A site that mixes charged side chains with exposed hydrophobic ones poses a double problem: a binder must cover the greasy surface while replacing the water it strips from the polar groups. Here that site lies on the glycerol operon regulatory protein of Paenibacillus larvae, and the binder is an antibody Fv. All structures and binding effects below are computed predictions, not experimental findings.

Target: MTKVVDNMLKTLEKSLDLLEHFTEETPSWGVRELAKKMGLSHSIVYRILATYKKRGYLRQNPDTKKYELGLKFWGFGRLVQVG

Starting design: VH: QVQLQQSDAELVKPGASVKISCKASGYTFTIDEMHWAKQKPEQGLEWIGYIDPSNGTTKYNEKFKGKATLTADKSSSTAYMQLNSLTSEDSAVYFCKREYSPHWGQGTTLTVSS VL: DIQMTQSPASLSVSVGETVTITCRASENINNNVAWYQQKQGKSPQLLVYAASNLQDGVPSRFSGSGSGTQYSLKINSLQSEDFGSYYCQHDYDYPYTFGGGTRLEIK

Predicted complex (target, then binder):
Amino acid sequence: MTKVVDNMLKTLEKSLDLLEHFTEETPSWGVRELAKKMGLSHSIVYRILATYKKRGYLRQNPDTKKYELGLKFWGFGRLVQVG
Amino acid sequence: QVQLQQSDAELVKPGASVKISCKASGYTFTIDEMHWAKQKPEQGLEWIGYIDPSNGTTKYNEKFKGKATLTADKSSSTAYMQLNSLTSEDSAVYFCKREYSPHWGQGTTLTVSS
Amino acid sequence: DIQMTQSPASLSVSVGETVTITCRASENINNNVAWYQQKQGKSPQLLVYAASNLQDGVPSRFSGSGSGTQYSLKINSLQSEDFGSYYCQHDYDYPYTFGGGTRLEIK
């Protein structure tokens, strides 16, 4: 019973871990490339990336199809700065 | 709603060619690979290959190289599979399927009669 | 090429029983496994993706599990609408391959 609660947040944790892979050294990622890096199936990584894209947190380059951080994070950075 | 509408069943003679279509709607056709599979009733499912509609890049199962040719038309959001030099071994149901989608095309039955 | 060995090939069971179908991959596929249900004359329908994730709209009596080379689909409390064929498929690397299928017949 108690261990079931810990599993409910695993998708959120994976989604947050995924964001940590976007760095100055590697600012963009393809689905399969990122999946290999994270040790996850690419269908899981695809669904996480697609969700972030739909909500504006990531954007997808139309030519390379790679994902990169979206402008929503810039807006959040501004809010943190003023606080 | 994502939909993949395949062309109608085909009855063809050995040695002919056929071109099966898969029209996509409900999403941006170019964002994901379009895959194709073959199914014979007693031999199960076989992956044929994919096409990336954005740039025309293809990859084939070695078993189907020379048999199948995959193309895509961005303007009509339609993927195509041409099968050449047909024999009775090519009689099957053929499916298209978008990568990462739960949905398959409805299937196209090909019958190669001698 | 990665081989998917699926068992059993066929199974005859009663409504209400629990069924387990297995697939063994010839190498580690890192949970890149999908499970499909196929009714006669219809296209495959996705049940489980990434080994253990239930597709939206699929009843909770279906579940997937496994890791590495060993994967399973479990159907609890079988219903009459569950008869048909079941396939595993890996999408780890090209070429994609399918298990040989399991025909599930209701007694």
């Amino acid at each position: 019973m108690t261990k079931v609660v810990d599993n409910m947040l695993k998708t959120l944790e994976k989604s947050l871990d995924l964001l940590e892979h976007f760095t100055e050294e590697t600012p963009s990622w393809g689905v399969r490339e990122l999946a290999k890096k994270m040790g996850l199936s690419h269908s899981i990584v695809y669904r996480i990336l697609a969700t972030y894209k739909k909500r504006g947190y990531l954007r997808q380059n139309p030519d390379t199809k790679k994902y990169e951080l979206g402008l929503k994070f810039w807006g959040f950075g501004r809010l943190v700065q003023v606080g | 709603q994502v939909q993949l509408q395949q062309s109608d069943a085909e009855l063809v003679k050995p040695g002919a060619s056929v071109k099966i279509s898969c029209k996509a709607s409900g999403y941006t056709f170019t964002i994901d690979e379009m895959h194709w599979a073959k199914q014979k009733p007693e031999q199960g499912l076989e992956w044929i290959g994919y096409i990336d509609p954005s740039n025309g890049t293809t990859k084939y199962n070695e078993k189907f190289k020379g048999k199948a040719t995959l193309t895509a038309d961005k303007s009509s959001s339609t993927a195509y599979m041409q099968l050449n030099s047909l024999t009775s071994e090519d009689s099957a149901v053929y499916f298209c399927k978008r990568e990462y989608s739960p949905h398959w095309g409805q299937g196209t039955t090909l019958t190669v009669s001698s | 090429d990665i081989q998917m060995t699926q068992s059993p090939a066929s199974l005859s069971v009663s409504v209400g029983e629990t069924v387990t179908i297995t697939c063994r991959a010839s190498e580690n596929i890192n949970n890149n496994v999908a499970w499909y249900q196929q009714k006669q004359g219809k296209s495959p329908q996705l049940l489980v993706y990434a080994a253990s994730n239930l597709q939206d709209g699929v009843p909770s009596r279906f579940s997937g599990s496994g890791s590495g080379t060993q994967y399973s689909l479990k159907i609890n409390s079988l219903q009459s609408e569950d008869f048909g064929s079941y396939y595993c498929q890996h999408d780890y690397d090209y070429p994609y391959t399918f298990g040989g299928g399991t025909r599930l017949e209701i007694k």

Binder residues are marked HC (heavy chain) or LC (light chain), and unmarked residues are the target's. Numbering runs sequentially along each chain and follows no antibody scheme.

Initially, the heavy chain reaches His42, Ser43, Tyr46 and Lys65, while the light chain meets Arg32 and several residues from Gly39 to Arg47. Each mutant is made from and compared with the reference, the best design so far.

## Mutant 1

HC D32E lengthens a CDR-H1 aspartate that hydrogen-bonds to Tyr46. The predicted outcome is a gain of affinity, and this mutant becomes the reference.

HC Glu32 only grazes Tyr46 and Lys65, but HC Thr30 now hydrogen-bonds to the Pro62 backbone, and HC Ile31 engages Gln60 and Pro62. Better seating of the loop may outweigh HC Tyr100 losing its His42 hydrogen bond and Ser43 packing.

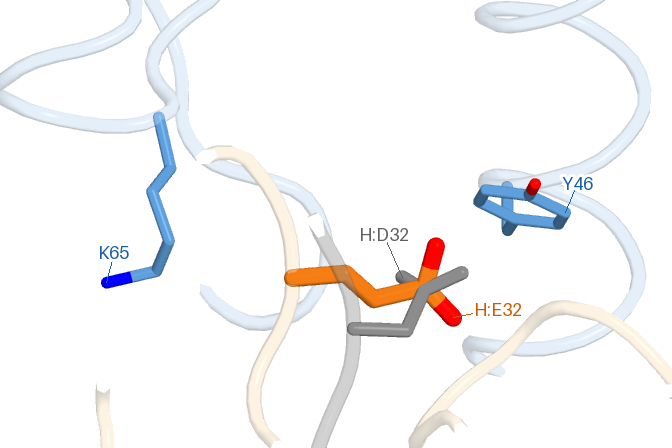
HC D32E near Tyr46 and Lys65, with the old side chain gray, the new one orange and target residues blue. Here and below, any dashes link polar atoms that lie close in one sampled model; the text follows the consensus of the predictions, so the two can differ.

## Mutant 2

HC T30W puts an indole where threonine bonds to the Pro62 backbone. The mutation is predicted to disfavor binding and is dropped.

That bond survives, but HC Ile31 loses its backbone bond to Gln60, and HC Asp52 its packing against Lys65. The bulk probably displaces nearby residues.

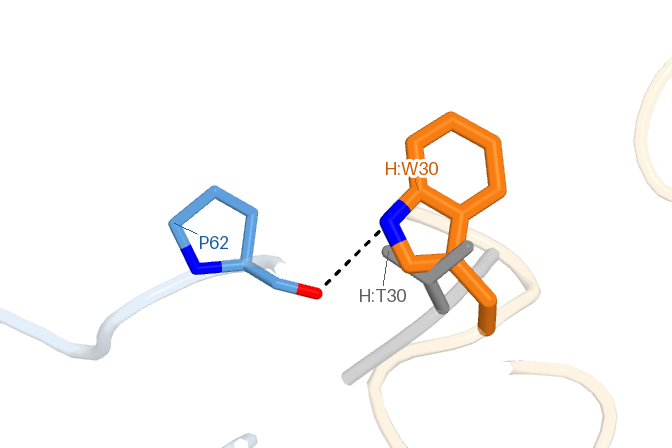
HC T30W beside Pro62.

## Mutant 3

HC D52H + LC N31V + LC Y96H alters, respectively, a salt bridge to Lys65, a glancing contact with Ser41 and a hydrogen bond to Arg32. The modelled hold on the target is far looser, so the reference stands.

No reliable pose emerges. Removing the acid opposite Lys65 is a plausible cost, but the three effects cannot be separated.

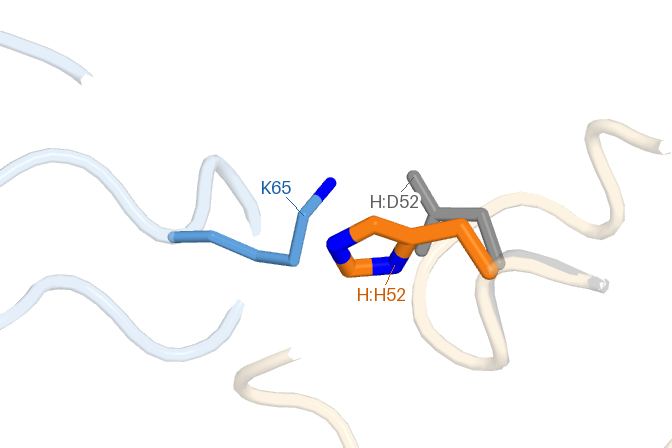
HC D52H near Lys65, overlaid on the reference pose.

## Mutant 4

HC Y100D + LC Y49H replaces two tyrosines, the first lying against Val31, His42 and Tyr46, the second against Ser43, Ile44 and Arg47. Predicted binding deteriorates sharply, and neither mutation is kept.

The binder cannot be placed with confidence. Smaller, more polar side chains presumably cover these helices poorly.

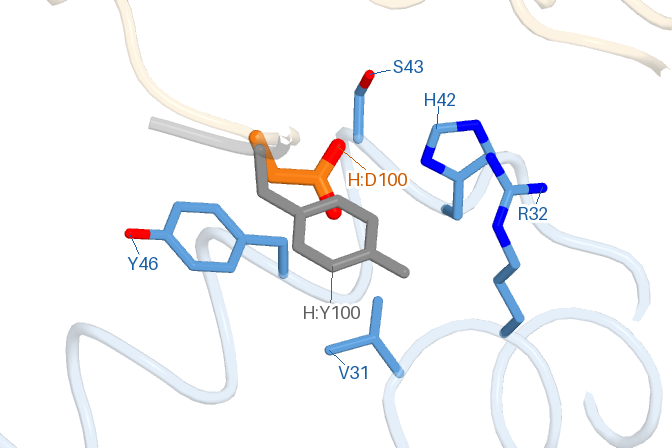
HC Y100D overlaid on the reference pose, among Val31, Arg32, His42, Ser43 and Tyr46.

## Mutant 5

In HC I31S + HC P102Q + LC D91S, the original isoleucine touches Gln60 and Pro62, the proline has no lasting target contact, and the aspartate meets His42 through packing and a backbone bond. This set is expected to weaken the complex greatly and is discarded.

Without a trustworthy pose, lost packing from the two serine substitutions is only a guess.

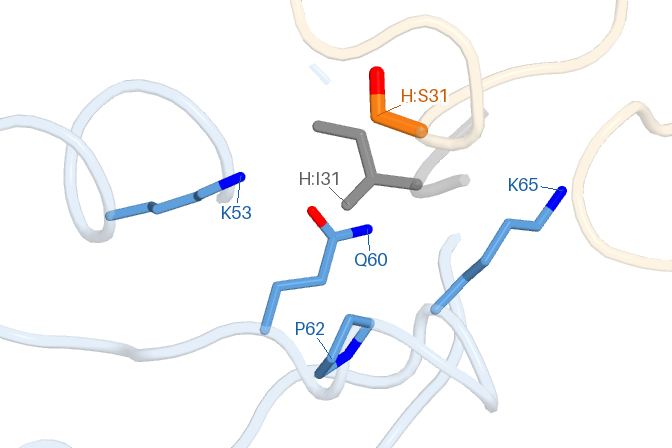
HC I31S with Lys53, Gln60, Pro62 and Lys65.

## Mutant 6

LC Y49L + LC Y96T removes the ring covering Ser43, Ile44 and Arg47, along with the tyrosine bonded to Arg32. Where both mutations are made, predicted affinity falls steeply, and the reference stays.

The geometry is uncertain, though threonine is probably too short to reach Arg32, and leucine lacks a flat aromatic face.

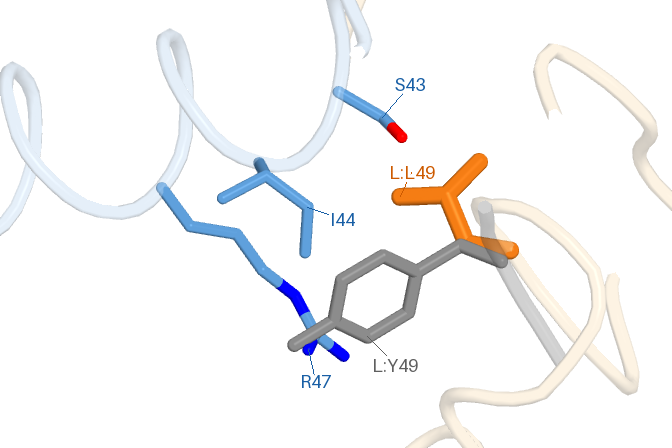
LC Y49L with Ser43, Ile44 and Arg47.

## Mutant 7

HC S54V + LC Q55E changes a serine hydrogen-bonded to the Asp63 backbone and a glutamine hydrogen-bonded to Arg47. The prediction is a gain of affinity, and both mutations enter the reference.

HC Val54 rests against Asp63 and Lys65, while LC Glu55 forms a salt bridge with Arg47. Elsewhere, hydrogen bonds to His42 and Ser43 appear and some heavy-chain packing is lost. Added nonpolar contact, charge pairing or both could explain the gain.

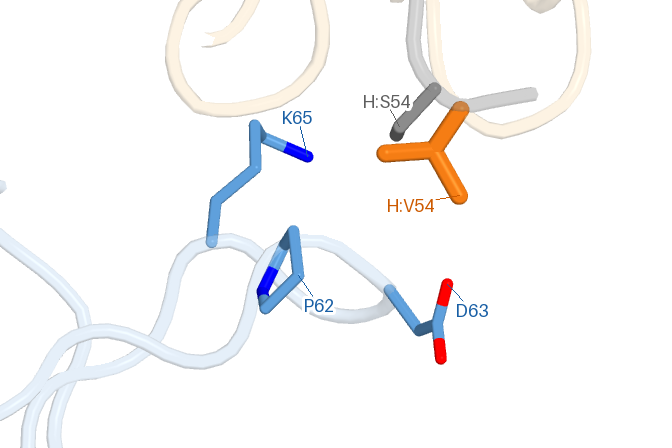
HC S54V with Pro62, Asp63 and Lys65.

## Mutant 8

LC N32D + LC D93E changes an asparagine that touches Ser41 and bonds to the His42 backbone, plus an aspartate with no stable target partner. The pair has a roughly neutral influence on computed binding and is not adopted.

LC Asp32 hydrogen-bonds to Ser41 instead. HC Tyr100 gains packing on Arg32 and His42, but LC Ala50 releases Ser43 and LC Tyr94 releases Arg32, suggesting an even trade.

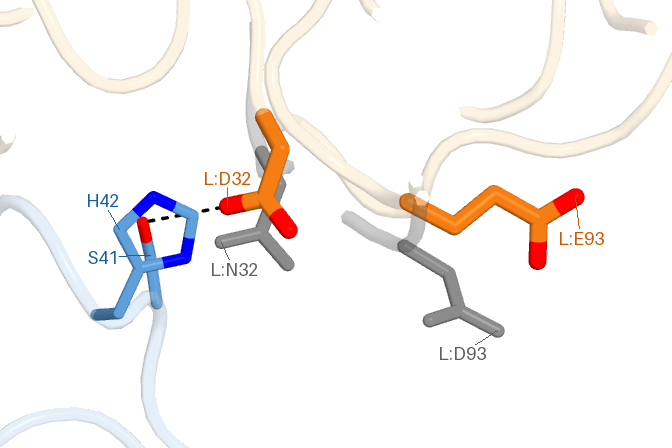
LC N32D + LC D93E with Ser41 and His42.

## Mutant 9

HC I31W enlarges a residue that meets Gln60 through packing and a backbone bond. The predicted hold is looser, so isoleucine stays.

HC Trp31 keeps both interactions and reaches Lys53, and HC Glu33 gains a salt bridge to Lys65. These contacts do not explain the loss: a busier interface need not be a better one.

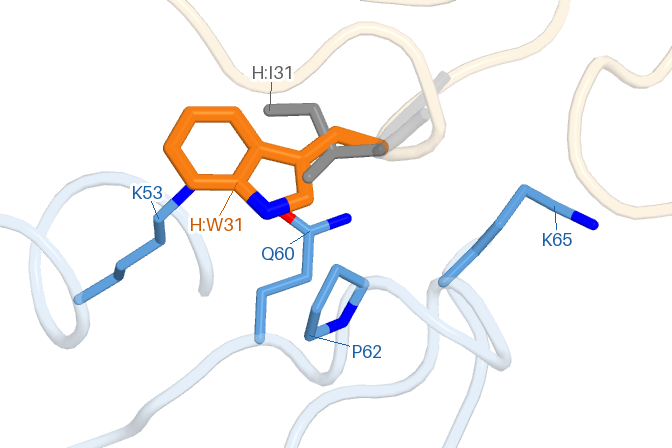
HC I31W with Lys53, Gln60, Pro62 and Lys65.

## Mutant 10

HC I31V + HC T57D + LC D93E trims the isoleucine on Gln60 and alters two residues without persistent target contacts. Modelled binding remains comparable, leaving the reference unchanged.

HC Val31 preserves the Gln60 interactions, and neither new acid engages the target. Valine's similar branched shape probably lets it stand in for isoleucine.

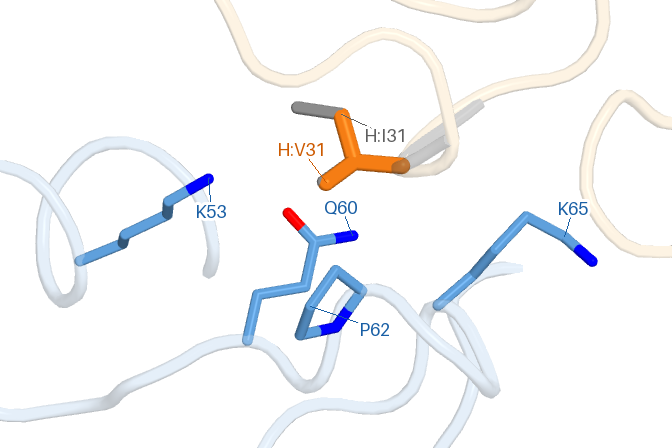
HC I31V with Lys53, Gln60, Pro62 and Lys65.

## Mutant 11

LC Y49W + LC D91L + LC Y96E changes the ring over Ser43, Ile44 and Arg47, the aspartate whose backbone bonds to His42, and the tyrosine bonded to Arg32. The trio is expected to weaken the complex severely and is set aside.

The first two positions keep their contacts, and LC Glu96 even forms a salt bridge with Arg32. Lost contacts with Ser43 and Lys65 elsewhere hardly explain so large a drop, which may reflect strain or the cost of burying charge.

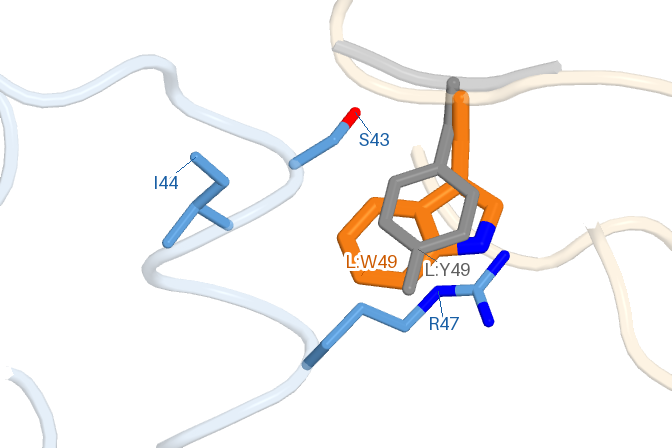
LC Y49W with Ser43, Ile44 and Arg47.

## Mutant 12

LC N32D + LC D93E + LC P95L revisits the asparagine on Ser41 and His42 and the unengaged aspartate, and also replaces a CDR-L3 proline with no regular target contact. With these mutations, predicted affinity climbs, and all three join the reference.

LC Asp32 lies against His42, LC Glu93 brushes Arg32, and LC Asp91 gains hydrogen bonds to both target residues. Only LC P95L distinguishes this from mutant 8, so it tips the balance in this background. Since the leucine does not engage the target, it may act by reshaping the loop.

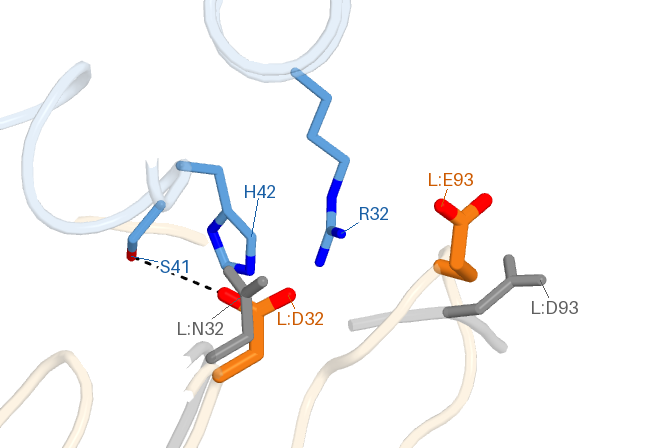
LC N32D + LC D93E with Arg32, Ser41 and His42.

## Mutant 13

HC I31K puts a positive charge in place of the isoleucine against Gln60. The predicted outcome is a large loss of affinity, and the mutation is rejected.

No dependable pose is available. Repulsion from nearby Lys53 and Lys65 is plausible, as is the loss of compact hydrophobic packing.

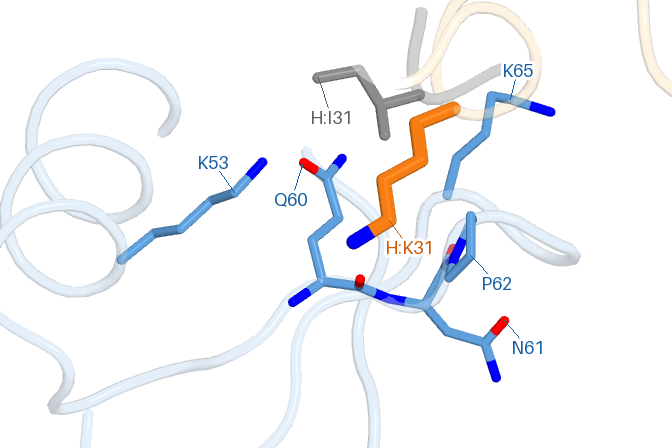
HC I31K overlaid on the reference pose, near Lys53, Gln60, Pro62 and Lys65.

## Mutant 14

LC N53D adds a charge at a CDR-L2 position that just skims Ile44. Its influence on predicted binding is about neutral, and it is not carried forward.

LC Asp53 skims Ile44 too, probably too peripheral for its charge to matter.

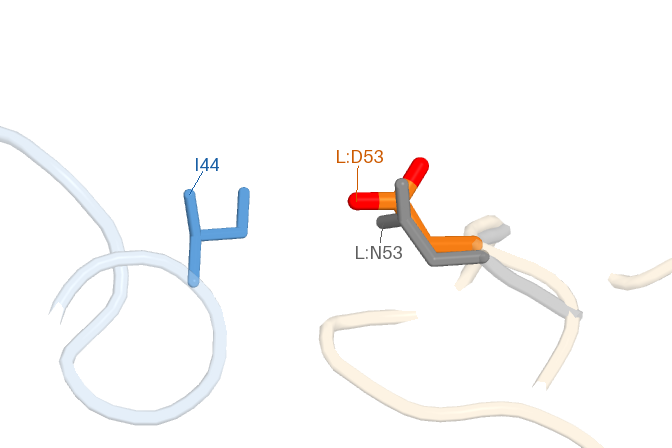
LC N53D beside Ile44.

## Mutant 15

LC Y49H + LC E93Y changes the tyrosine against Ser43 and Arg47 and the glutamate brushing Arg32. The computed hold is looser, so the reference remains.

LC His49 keeps both partners and adds hydrogen bonds to them, while LC Tyr93 stays marginal. However, LC Tyr96 loses its bond to Arg32, HC Ile31 its bond to Gln60, and HC Val54 its packing on Lys65, which may outweigh the local gain.

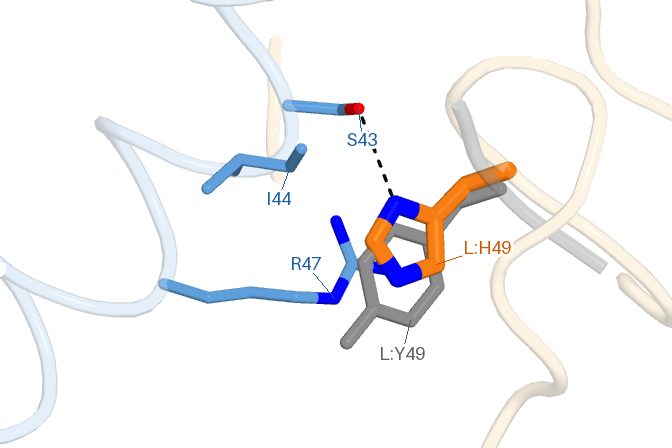
LC Y49H with Ser43, Ile44 and Arg47.

## Mutant 16

HC E33D + LC Y49L shortens a glutamate that grazes Lys65 and replaces the ring on Ser43 and Arg47. Predicted binding deteriorates, and neither mutation is retained.

HC Asp33 forms a salt bridge with Lys65 and LC Leu49 keeps the tyrosine's partners, but HC Tyr100 leaves Arg32. Leucine may fit less well than tyrosine, although its effect is not isolated.

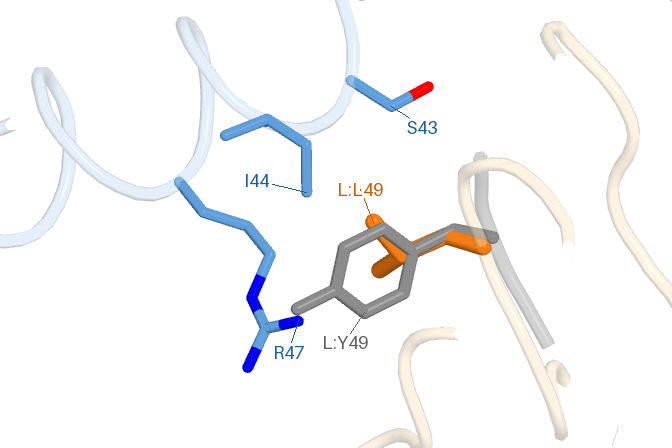
LC Y49L with Ser43, Ile44 and Arg47.

## The resulting design

The best design is mutant 12, carrying HC D32E + HC S54V + LC N32D + LC Q55E + LC D93E + LC P95L. It is predicted to bind far better than the starting design, with a confidently modelled interface.

Final design: VH: QVQLQQSDAELVKPGASVKISCKASGYTFTIEEMHWAKQKPEQGLEWIGYIDPVNGTTKYNEKFKGKATLTADKSSSTAYMQLNSLTSEDSAVYFCKREYSPHWGQGTTLTVSS VL: DIQMTQSPASLSVSVGETVTITCRASENINNDVAWYQQKQGKSPQLLVYAASNLEDGVPSRFSGSGSGTQYSLKINSLQSEDFGSYYCQHDYEYLYTFGGGTRLEIK

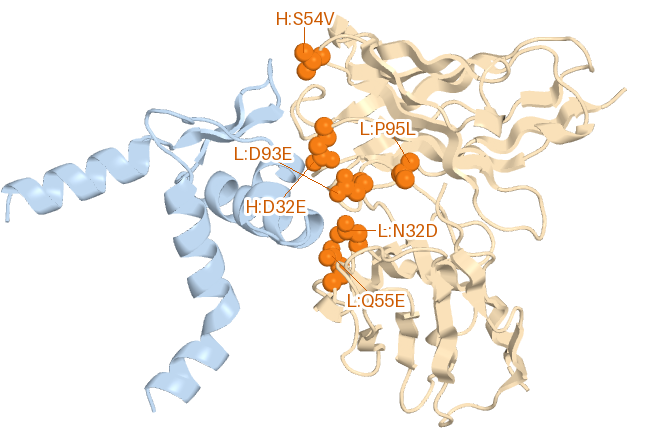
The whole final complex, with the target pale blue, the binder pale orange and side chains that differ from the start as orange spheres.

The predictions favor acids that meet the target's basic residues: HC Asp52 with Lys65, HC Glu99 with Arg32 and LC Glu55 with Arg47. They also favor keeping tyrosines against the helices, with HC Tyr100 over Val31, Arg32, His42 and Tyr46, LC Tyr49 over Ser43 and Arg47, and LC Tyr96 bonded to Arg32. Every mutant replacing one of these tyrosines fares worse, though none tests a replacement alone.

Around Gln60 to Lys65, compact hydrophobic side chains suit the modelled interface, namely isoleucine or perhaps valine at HC 31 and valine at HC 54. Glutamate is preferred to aspartate at HC 32, beside Tyr46. LC Asp32 and LC Asp91 meet His42, apparently with indirect help from LC Leu95. The predictions argue against tryptophan at HC 30 or HC 31, lysine at HC 31, and giving up an interface tyrosine on the assumption that a new salt bridge or hydrogen bond will repay the loss.